# Reading a nanobody interface on ribosomal protein eS24

The starting design is a nanobody modelled against small ribosomal subunit protein eS24 from Nitrososphaerota.

Target: MLLADLSIVSEFYNKLFRRRDVRMLVDYDGATPKKAELLRLIAEYLKVSEDRIAIVKVENLFGQHRLSVHCHVYDTVEDLKKYERKYVLRRQGVEVSGKAGQALGKVQA

Starting nanobody: QVQLQESGGGLVQAGGSLRLSCAASGSISSNGVVTWYRQAPGKQREWVATMEGESKTNYASSVEGRFTLSRDNAKNTVYLQMNSLKPEDTAVYYCNLLQDRRQYWGQGTQVTVSS

Co-folded model of the target and the binder:
Amino acid sequence: MLLADLSIVSEFYNKLFRRRDVRMLVDYDGATPKKAELLRLIAEYLKVSEDRIAIVKVENLFGQHRLSVHCHVYDTVEDLKKYERKYVLRRQGVEVSGKAGQALGKVQA
Amino acid sequence: QVQLQESGGGLVQAGGSLRLSCAASGSISSNGVVTWYRQAPGKQREWVATMEGESKTNYASSVEGRFTLSRDNAKNTVYLQMNSLKPEDTAVYYCNLLQDRRQYWGQGTQVTVSS
């Protein structure tokens, strides 16, 4: 049984930030996947660890049970922490330098 | 259930051209997404190009300007025209269709580019 309902629709390597800028389509059954589930599905599909992926934008397409997802896949976790916008990192519960953001992973939707 | 069949692969000298076909056993919907991937021995599968719906195309930077997608709805077929082929284009090319909440894969067609 294939669990992967994803397809890459564009990909571009950004040498400046050491990342792949990827747009994917995700077809889903039932309830719209939440962002944590989506992150897990994308990581599994791309064969990379979740901590190298930042989900930048999610758009729902016309009730077709299809999402358009824009994400950044960094070469390393350190690149992600270095280059990705802090807002995006906090939204995903990524620890942002030191202990100042200790509560970030617990303050979420 | 849709079945996909790739064809058009073969051996070609560098600088040559091939046209790959991805023929579907049923209709490709107007919002169907046809993607070509390739995989060389010992390497991860690589995204090559995607046709989203009937006209939106995107290409990997390594093939942009050399590869062109087109679609023939009467034949339920998407084509990948590959020009200016290089030895690094050598791989098994796979067609994928995302449609009706399902993915369908072909079995692949070998492309070999000799120097």
């Amino acid at each position: 049984m294939l669990l992967a309902d994803l397809s890459i629709v564009s990909e571009f390597y950004n040498k400046l930030f050491r990342r792949r800028d990827v747009r994917m389509l995700v077809d889903y059954d039932g309830a719209t996947p939440k962002k944590a589930e989506l992150l897990r599905l994308i990581a599994e599909y791309l064969k990379v660890s979740e901590d190298r992926i930042a989900i930048v934008k999610v758009e729902n397409l016309f009730g077709q049970h299809r999402l358009s997802v824009h994400c950044h896949v960094y070469d390393t976790v350190e690149d992600l922490k270095k280059y990705e916008r802090k807002y995006v990192l906090r939204r995903q519960g990524v620890e942002v330098s030191g202990k100042a953001g200790q509560a970030l992973g617990k303050v979420q939707a | 259930q849709v079945q996909l069949q790739e064809s058009g692969g073969g051996l070609v000298q560098a600088g040559g051209s091939l046209r790959l076909s991805c023929a579907a056993s049923g209709s490709i919907s107007s919002n169907g997404v046809v993607t070509w991937y390739r995989q060389a021995p010992g390497k991860q599968r690589e995204w090559v190009a995607t046709m989203e719906g009937e006209s939106k195309t995107n290409y990997a930077s390594s093939v942009e300007g050399r590869f062109t997608l087109s679609r023939d709805n009467a034949k339920n077929t998407v084509y990948l025209q590959m020009n200016s082929l290089k030895p690094e284009d050598t791989a098994v090319y796979y067609c994928n269709l995302l449609q009706d909440r399902r993915q369908y894969w072909g079995q692949g067609t070998q492309v070999t580019v000799s120097s």

Numbering runs sequentially along each chain, not by an antibody scheme. All structures and binding effects here come from calculation rather than experiment.

The binder lies along a target strand, with framework Trp47 and CDR2 residues Thr50 and Asn58 covering target Ile8 to Glu11. Binder Tyr37 hydrogen-bonds to a helix at target Tyr45, while CDR3 reaches target Leu25, Asp27 and His65. Each step alters the incumbent, the best design so far.

## 1. Thr35→Ala

Binder Thr35, in CDR1, hydrogen-bonds to target Ser7. With alanine in place, the binder is predicted to outperform the starting design, and becomes the incumbent. Ala35 only grazes target Ser7 and Ile8. Binder Arg101 gains contact with target Asp29, while Val33 leaves target Leu25. A smaller side chain may let the surfaces settle differently.

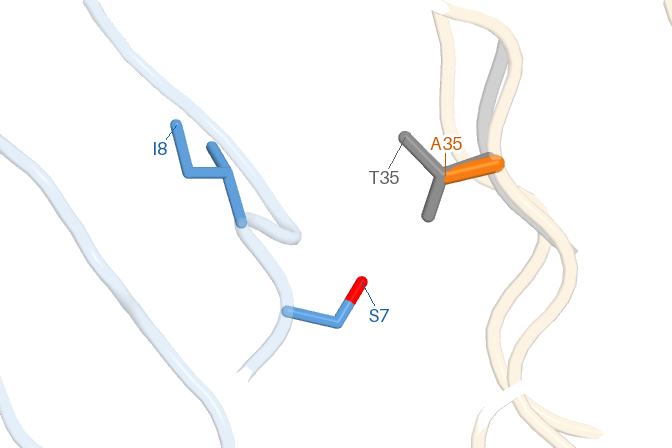
Thr35→Ala beside target Ser7 and Ile8, with the old side chain gray, the new one orange and target residues blue. The close-ups each come from a single predicted structure, whose polar contacts are dashed; a bond that most other predictions lack is treated as absent in the text.

## 2. Arg101→Glu

Binder Arg101, in CDR3, rests against target His65 and forms a salt bridge with Asp29. The glutamate variant is predicted to be a far worse binder than the incumbent. No reliable pose emerges. Reversing the charge probably turns attraction to Asp29 into repulsion.

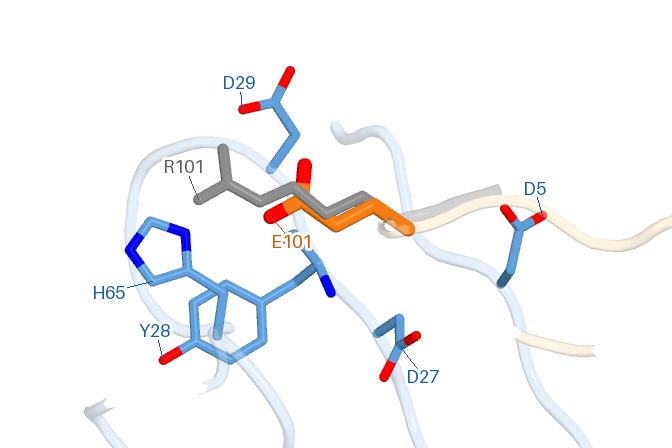
Arg101→Glu with target Asp27, Asp29 and His65.

## 3. Asn31→Tyr

In CDR1, binder Asn31 hydrogen-bonds to target Gln64 and, through its backbone, to Arg66. After the change to tyrosine, the modelled complex forms about as readily, so the incumbent stays. Tyr31 leans on Gln64 and keeps the backbone bond, which may matter more than the side chain.

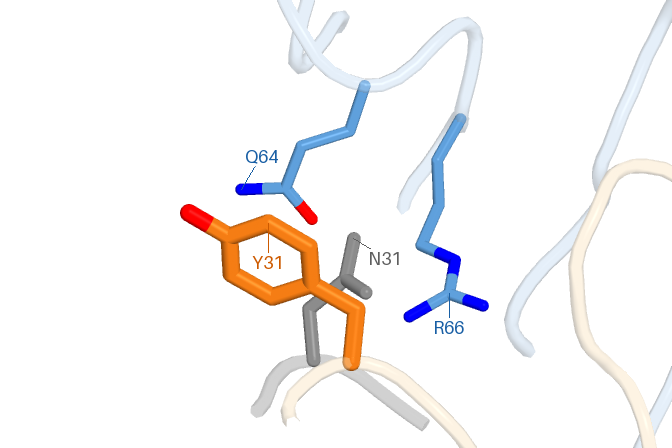
Asn31→Tyr with target Gln64 and Arg66.

## 4. Leu98→Phe

Binder Leu98, in CDR3, nestles among target Asp5, Leu6, Ser7, Leu25 and Asp27. Phenylalanine renders the binder far less sticky in the prediction. The model cannot place this variant confidently, perhaps because a rigid ring overfills the site.

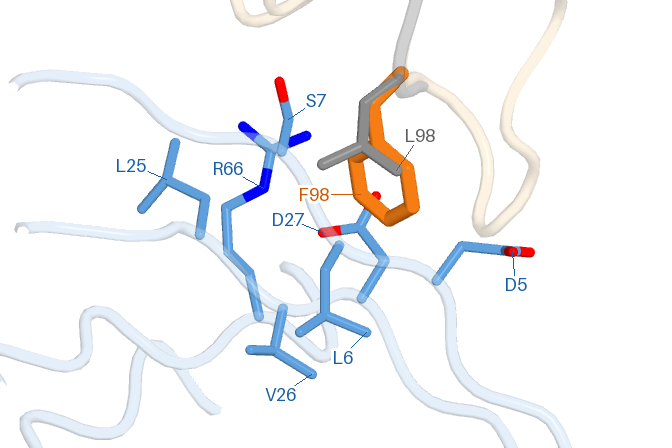
Leu98→Phe laid onto the earlier pose, with target Asp5, Ser7, Leu25 and Asp27.

## 5. Asn58→Ser

Binder Asn58, in CDR2, hydrogen-bonds to the backbone of target Val9 and lies against Ser10. Serine is a predicted regression from the incumbent. Both interactions persist, so the contacts do not explain the loss.

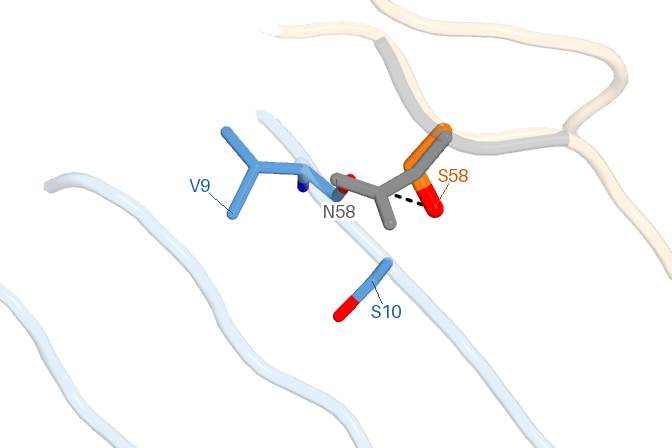
Asn58→Ser with target Val9 and Ser10.

## 6. Leu98→Thr

This change puts a small polar residue where binder Leu98 spans target Asp5 to Ser7, Leu25 and Asp27. Modelling suggests poorer binding. Thr98 merely brushes target Asp5, Ser7, Asp27 and Arg66, and seems too short to fill the space.

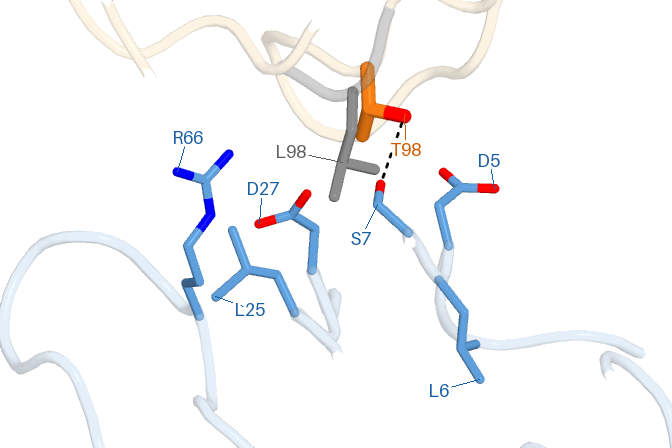
Leu98→Thr with target Asp5, Ser7, Leu25 and Asp27.

## 7. Leu98→Ile

Isoleucine matches binder Leu98 in size but branches nearer the backbone, offering a different shape to target Leu25 and its neighbours. With it, the binder is predicted to underperform the incumbent. Ile98 retains most contacts but misses Leu25, and binder Arg101 loses its salt bridge. Shape apparently matters as well as hydrophobicity.

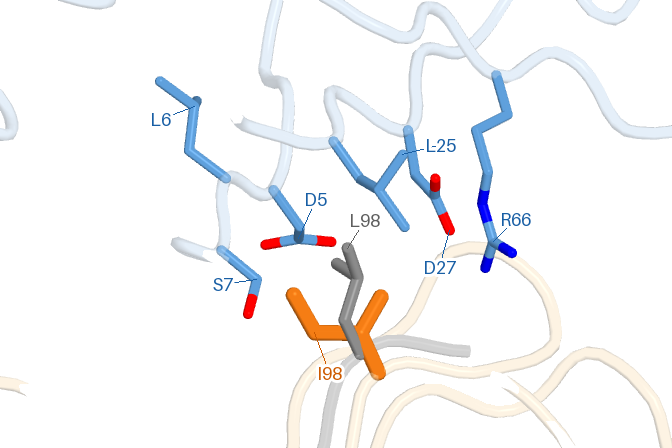
Leu98→Ile with target Leu6, Ser7, Leu25 and Asp27.

## 8. Arg101→His

Histidine replaces the binder arginine that pairs with target Asp29 and touches His65. The variant is computed to be a worse binder than the incumbent. His101 contacts both residues and hydrogen-bonds to the backbone of target Tyr28. Being mostly uncharged, however, it probably cannot make up for the salt bridge.

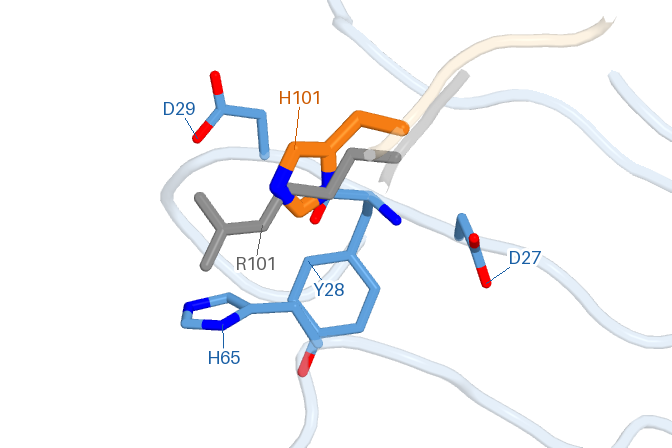
Arg101→His with target Tyr28, Asp29 and His65.

## 9. Arg101→Tyr

Here an aromatic ring takes the place of binder Arg101 beside target Asp29 and His65. The complex is predicted to form far less readily. Its pose is uncertain, but losing both charge and flexibility is a plausible cause.

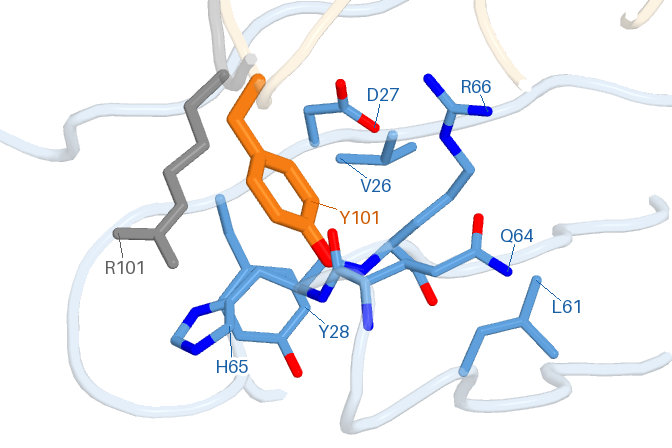
Arg101→Tyr laid onto the earlier pose, with target Asp27, Tyr28 and His65.

## 10. Glu52→Met

Binder Glu52, in CDR2, forms a salt bridge with target Arg23 and touches Leu25. Methionine leaves the modelled binder about as sticky, and the incumbent stands. Met52 settles against target Val9 instead, so nonpolar contact may offset the lost charge pair.

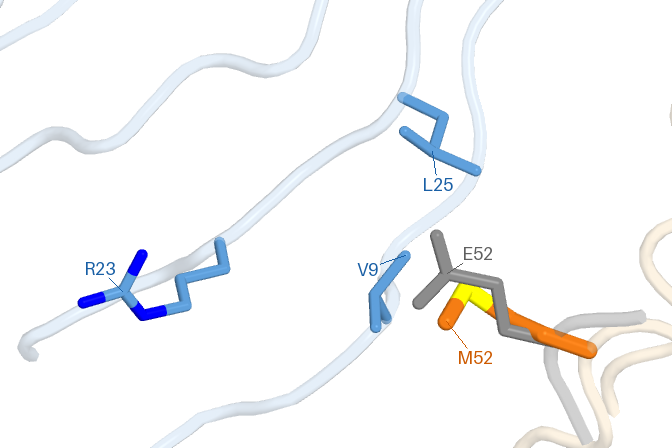
Glu52→Met with target Val9, Arg23 and Leu25.

## 11. Gln103→Asn

Binder Gln103, in CDR3, hydrogen-bonds to target Asp5 and the backbone of Leu6. Asparagine is a predicted improvement and joins Ala35 in the new incumbent. Asn103 keeps the Leu6 bond and touches Asp5 without bonding to it, while binder Glu52 regains target Val9. A shorter side chain may fit more comfortably.

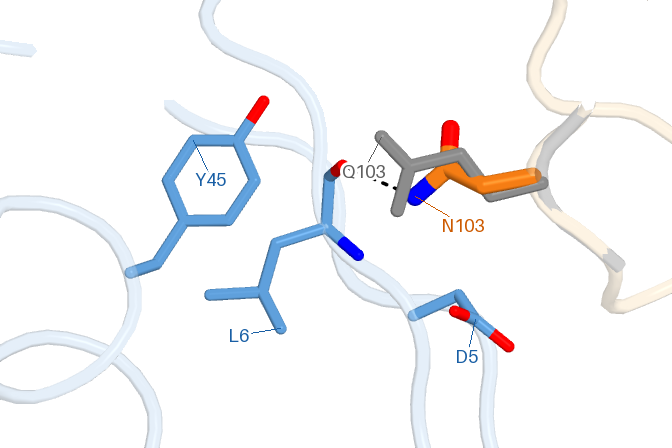
Gln103→Asn with target Asp5, Leu6 and Tyr45.

## 12. Leu98→Asn

Binder Leu98, now against target Asp5, Ser7, Leu25 and Asp27, becomes a polar residue of similar shape. The calculation suggests much poorer binding. Asn98 hydrogen-bonds to Ser7 but gives up the packing, evidently a poor exchange.

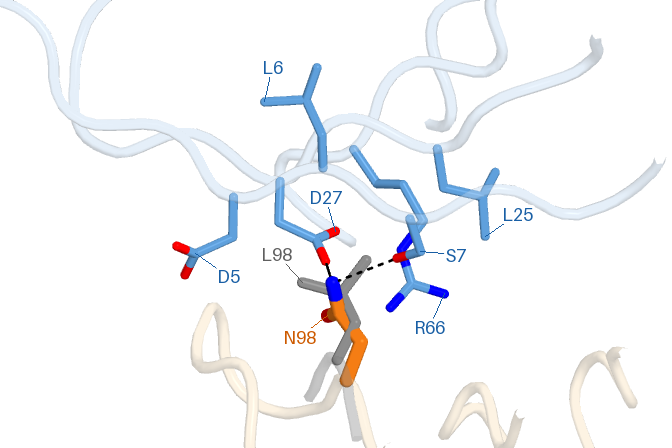
Leu98→Asn with target Asp5, Ser7, Leu25 and Asp27.

## 13. Asn103→Gly

This change removes the side chain of binder Asn103, which touches target Asp5 and bonds to the Leu6 backbone. With glycine, the binder is predicted to outperform the incumbent, and replaces it. Gly103 bonds to Asp5 through its own backbone. Binder Tyr37 and Asn96 gain hydrogen bonds to target Ser7, although Arg101 loses one to target His65. Removing bulk may allow a closer approach to the strand.

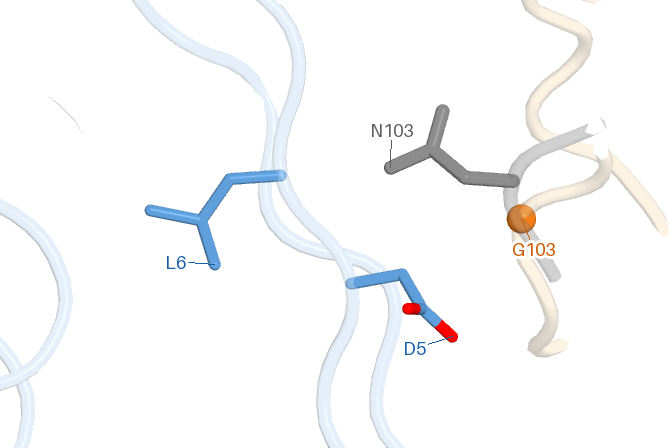
Asn103→Gly with target Asp5 and Leu6.

## 14. Arg102→Tyr

Binder Arg102, in CDR3, makes only glancing contact with target Asp5 and Asp27. The tyrosine variant is predicted to be a far worse binder than the incumbent. Tyr102 skims Asp5, and binder Asn31, Val33 and Tyr37 lose interactions elsewhere. Arginine may help by attracting the nearby aspartates, even without close contact.

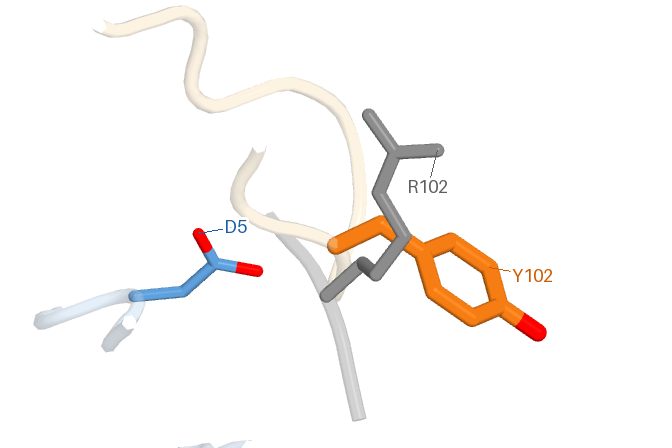
Arg102→Tyr with target Asp5.

## 15. Thr50→Lys

Binder Thr50, in CDR2, hydrogen-bonds to the backbone of target Ile8 and sits against Val9. With lysine, the modelled complex forms far less readily. No dependable pose results. A long, charged chain probably fits badly so close to the strand and may be repelled by target Arg23.

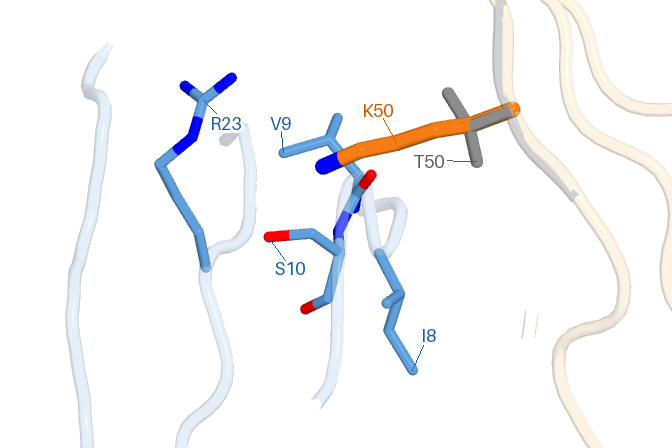
Thr50→Lys laid onto the earlier pose, with target Ile8, Val9 and Arg23.

## 16. Val33→Trp

In the incumbent, CDR1 residue Val33 touches target Leu25. Tryptophan is expected to make the binder less sticky. Trp33 reaches both target Val9 and Leu25, but binder Asn31 loses its bond to target Gln64. The large ring may displace the loop.

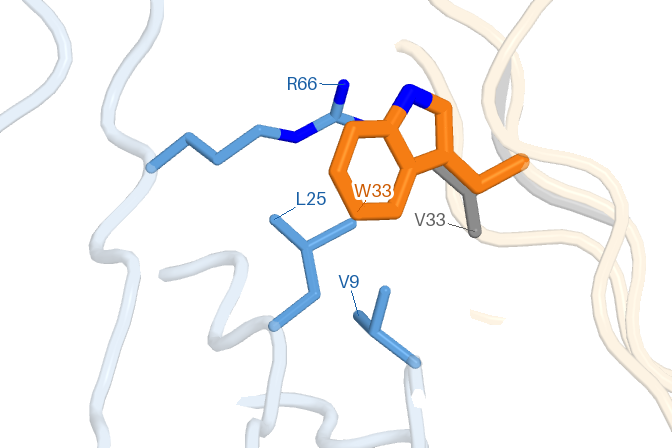
Val33→Trp with target Val9, Leu25 and Arg66.

## 17. Asn31→Asp

This change adds negative charge where binder Asn31 bonds to target Gln64 and Arg66. The prediction is essentially no different from the incumbent, which stays. Like tyrosine, aspartate touches Gln64 and preserves the backbone bond to Arg66, again suggesting a tolerant position.

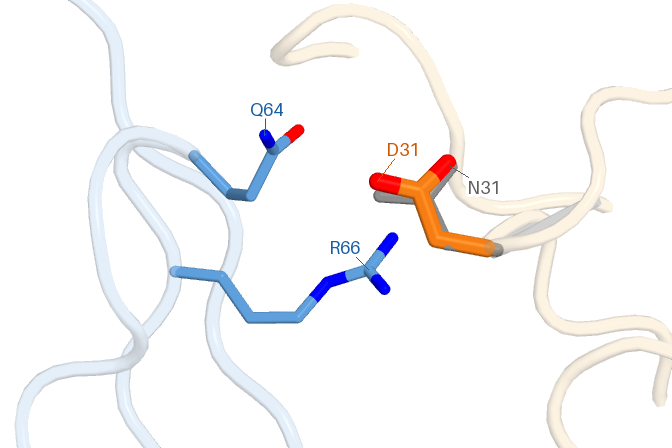
Asn31→Asp with target Gln64 and Arg66.

## 18. Glu52→Leu

Binder Glu52 now touches target Val9 while pairing with Arg23. Modelling leucine suggests roughly unchanged binding, so glutamate remains. Leu52 keeps only the Val9 contact. As with methionine, the salt bridge appears dispensable.

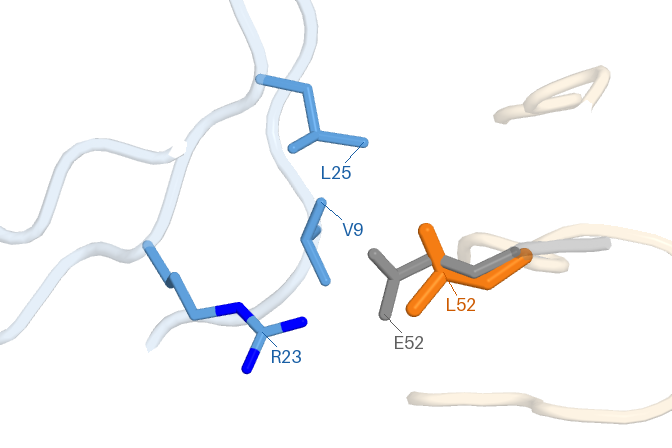
Glu52→Leu with target Val9, Arg23 and Leu25.

## What this target wants

The best design comes from step 13 and carries Thr35→Ala and Gln103→Gly, the latter reached through asparagine. It is predicted to bind far better than the starting nanobody, with a confidently modelled interface.

Final nanobody: QVQLQESGGGLVQAGGSLRLSCAASGSISSNGVVAWYRQAPGKQREWVATMEGESKTNYASSVEGRFTLSRDNAKNTVYLQMNSLKPEDTAVYYCNLLQDRRGYWGQGTQVTVSS

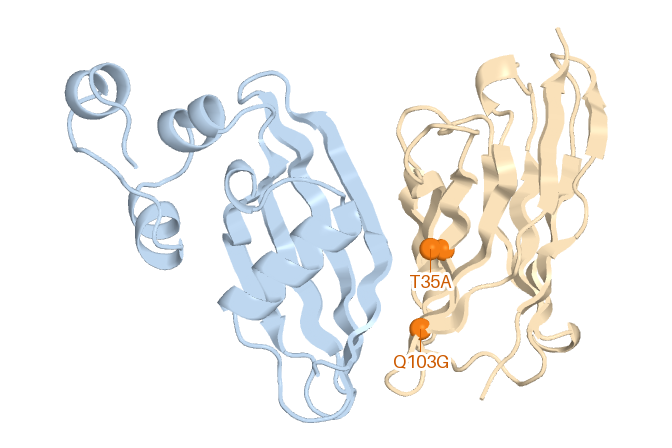
The final complex, with the target pale blue, the binder pale orange and side chains that differ from the start as orange spheres.

The predictions favor a close fit along target Asp5 to Glu11, with small residues at binder positions 35 and 103. Binder Thr50 and Asn58 bond to this strand's backbone and fare better than the replacements tried. Tyr37, Trp47 and Asn96 also hold the strand, though their importance is untested.

In CDR3, the models prefer leucine at 98, against target Leu25 and its neighbours, and arginine at 101 and 102, facing target Asp29, Asp27 and Asp5. Binder positions 31 and 52 tolerate the alternatives tried, without predicted gain.

The changes the predictions disfavor are removing either of those arginines, reshaping Leu98 or making it polar, shortening Asn58, and introducing tryptophan at 33 or lysine at 50.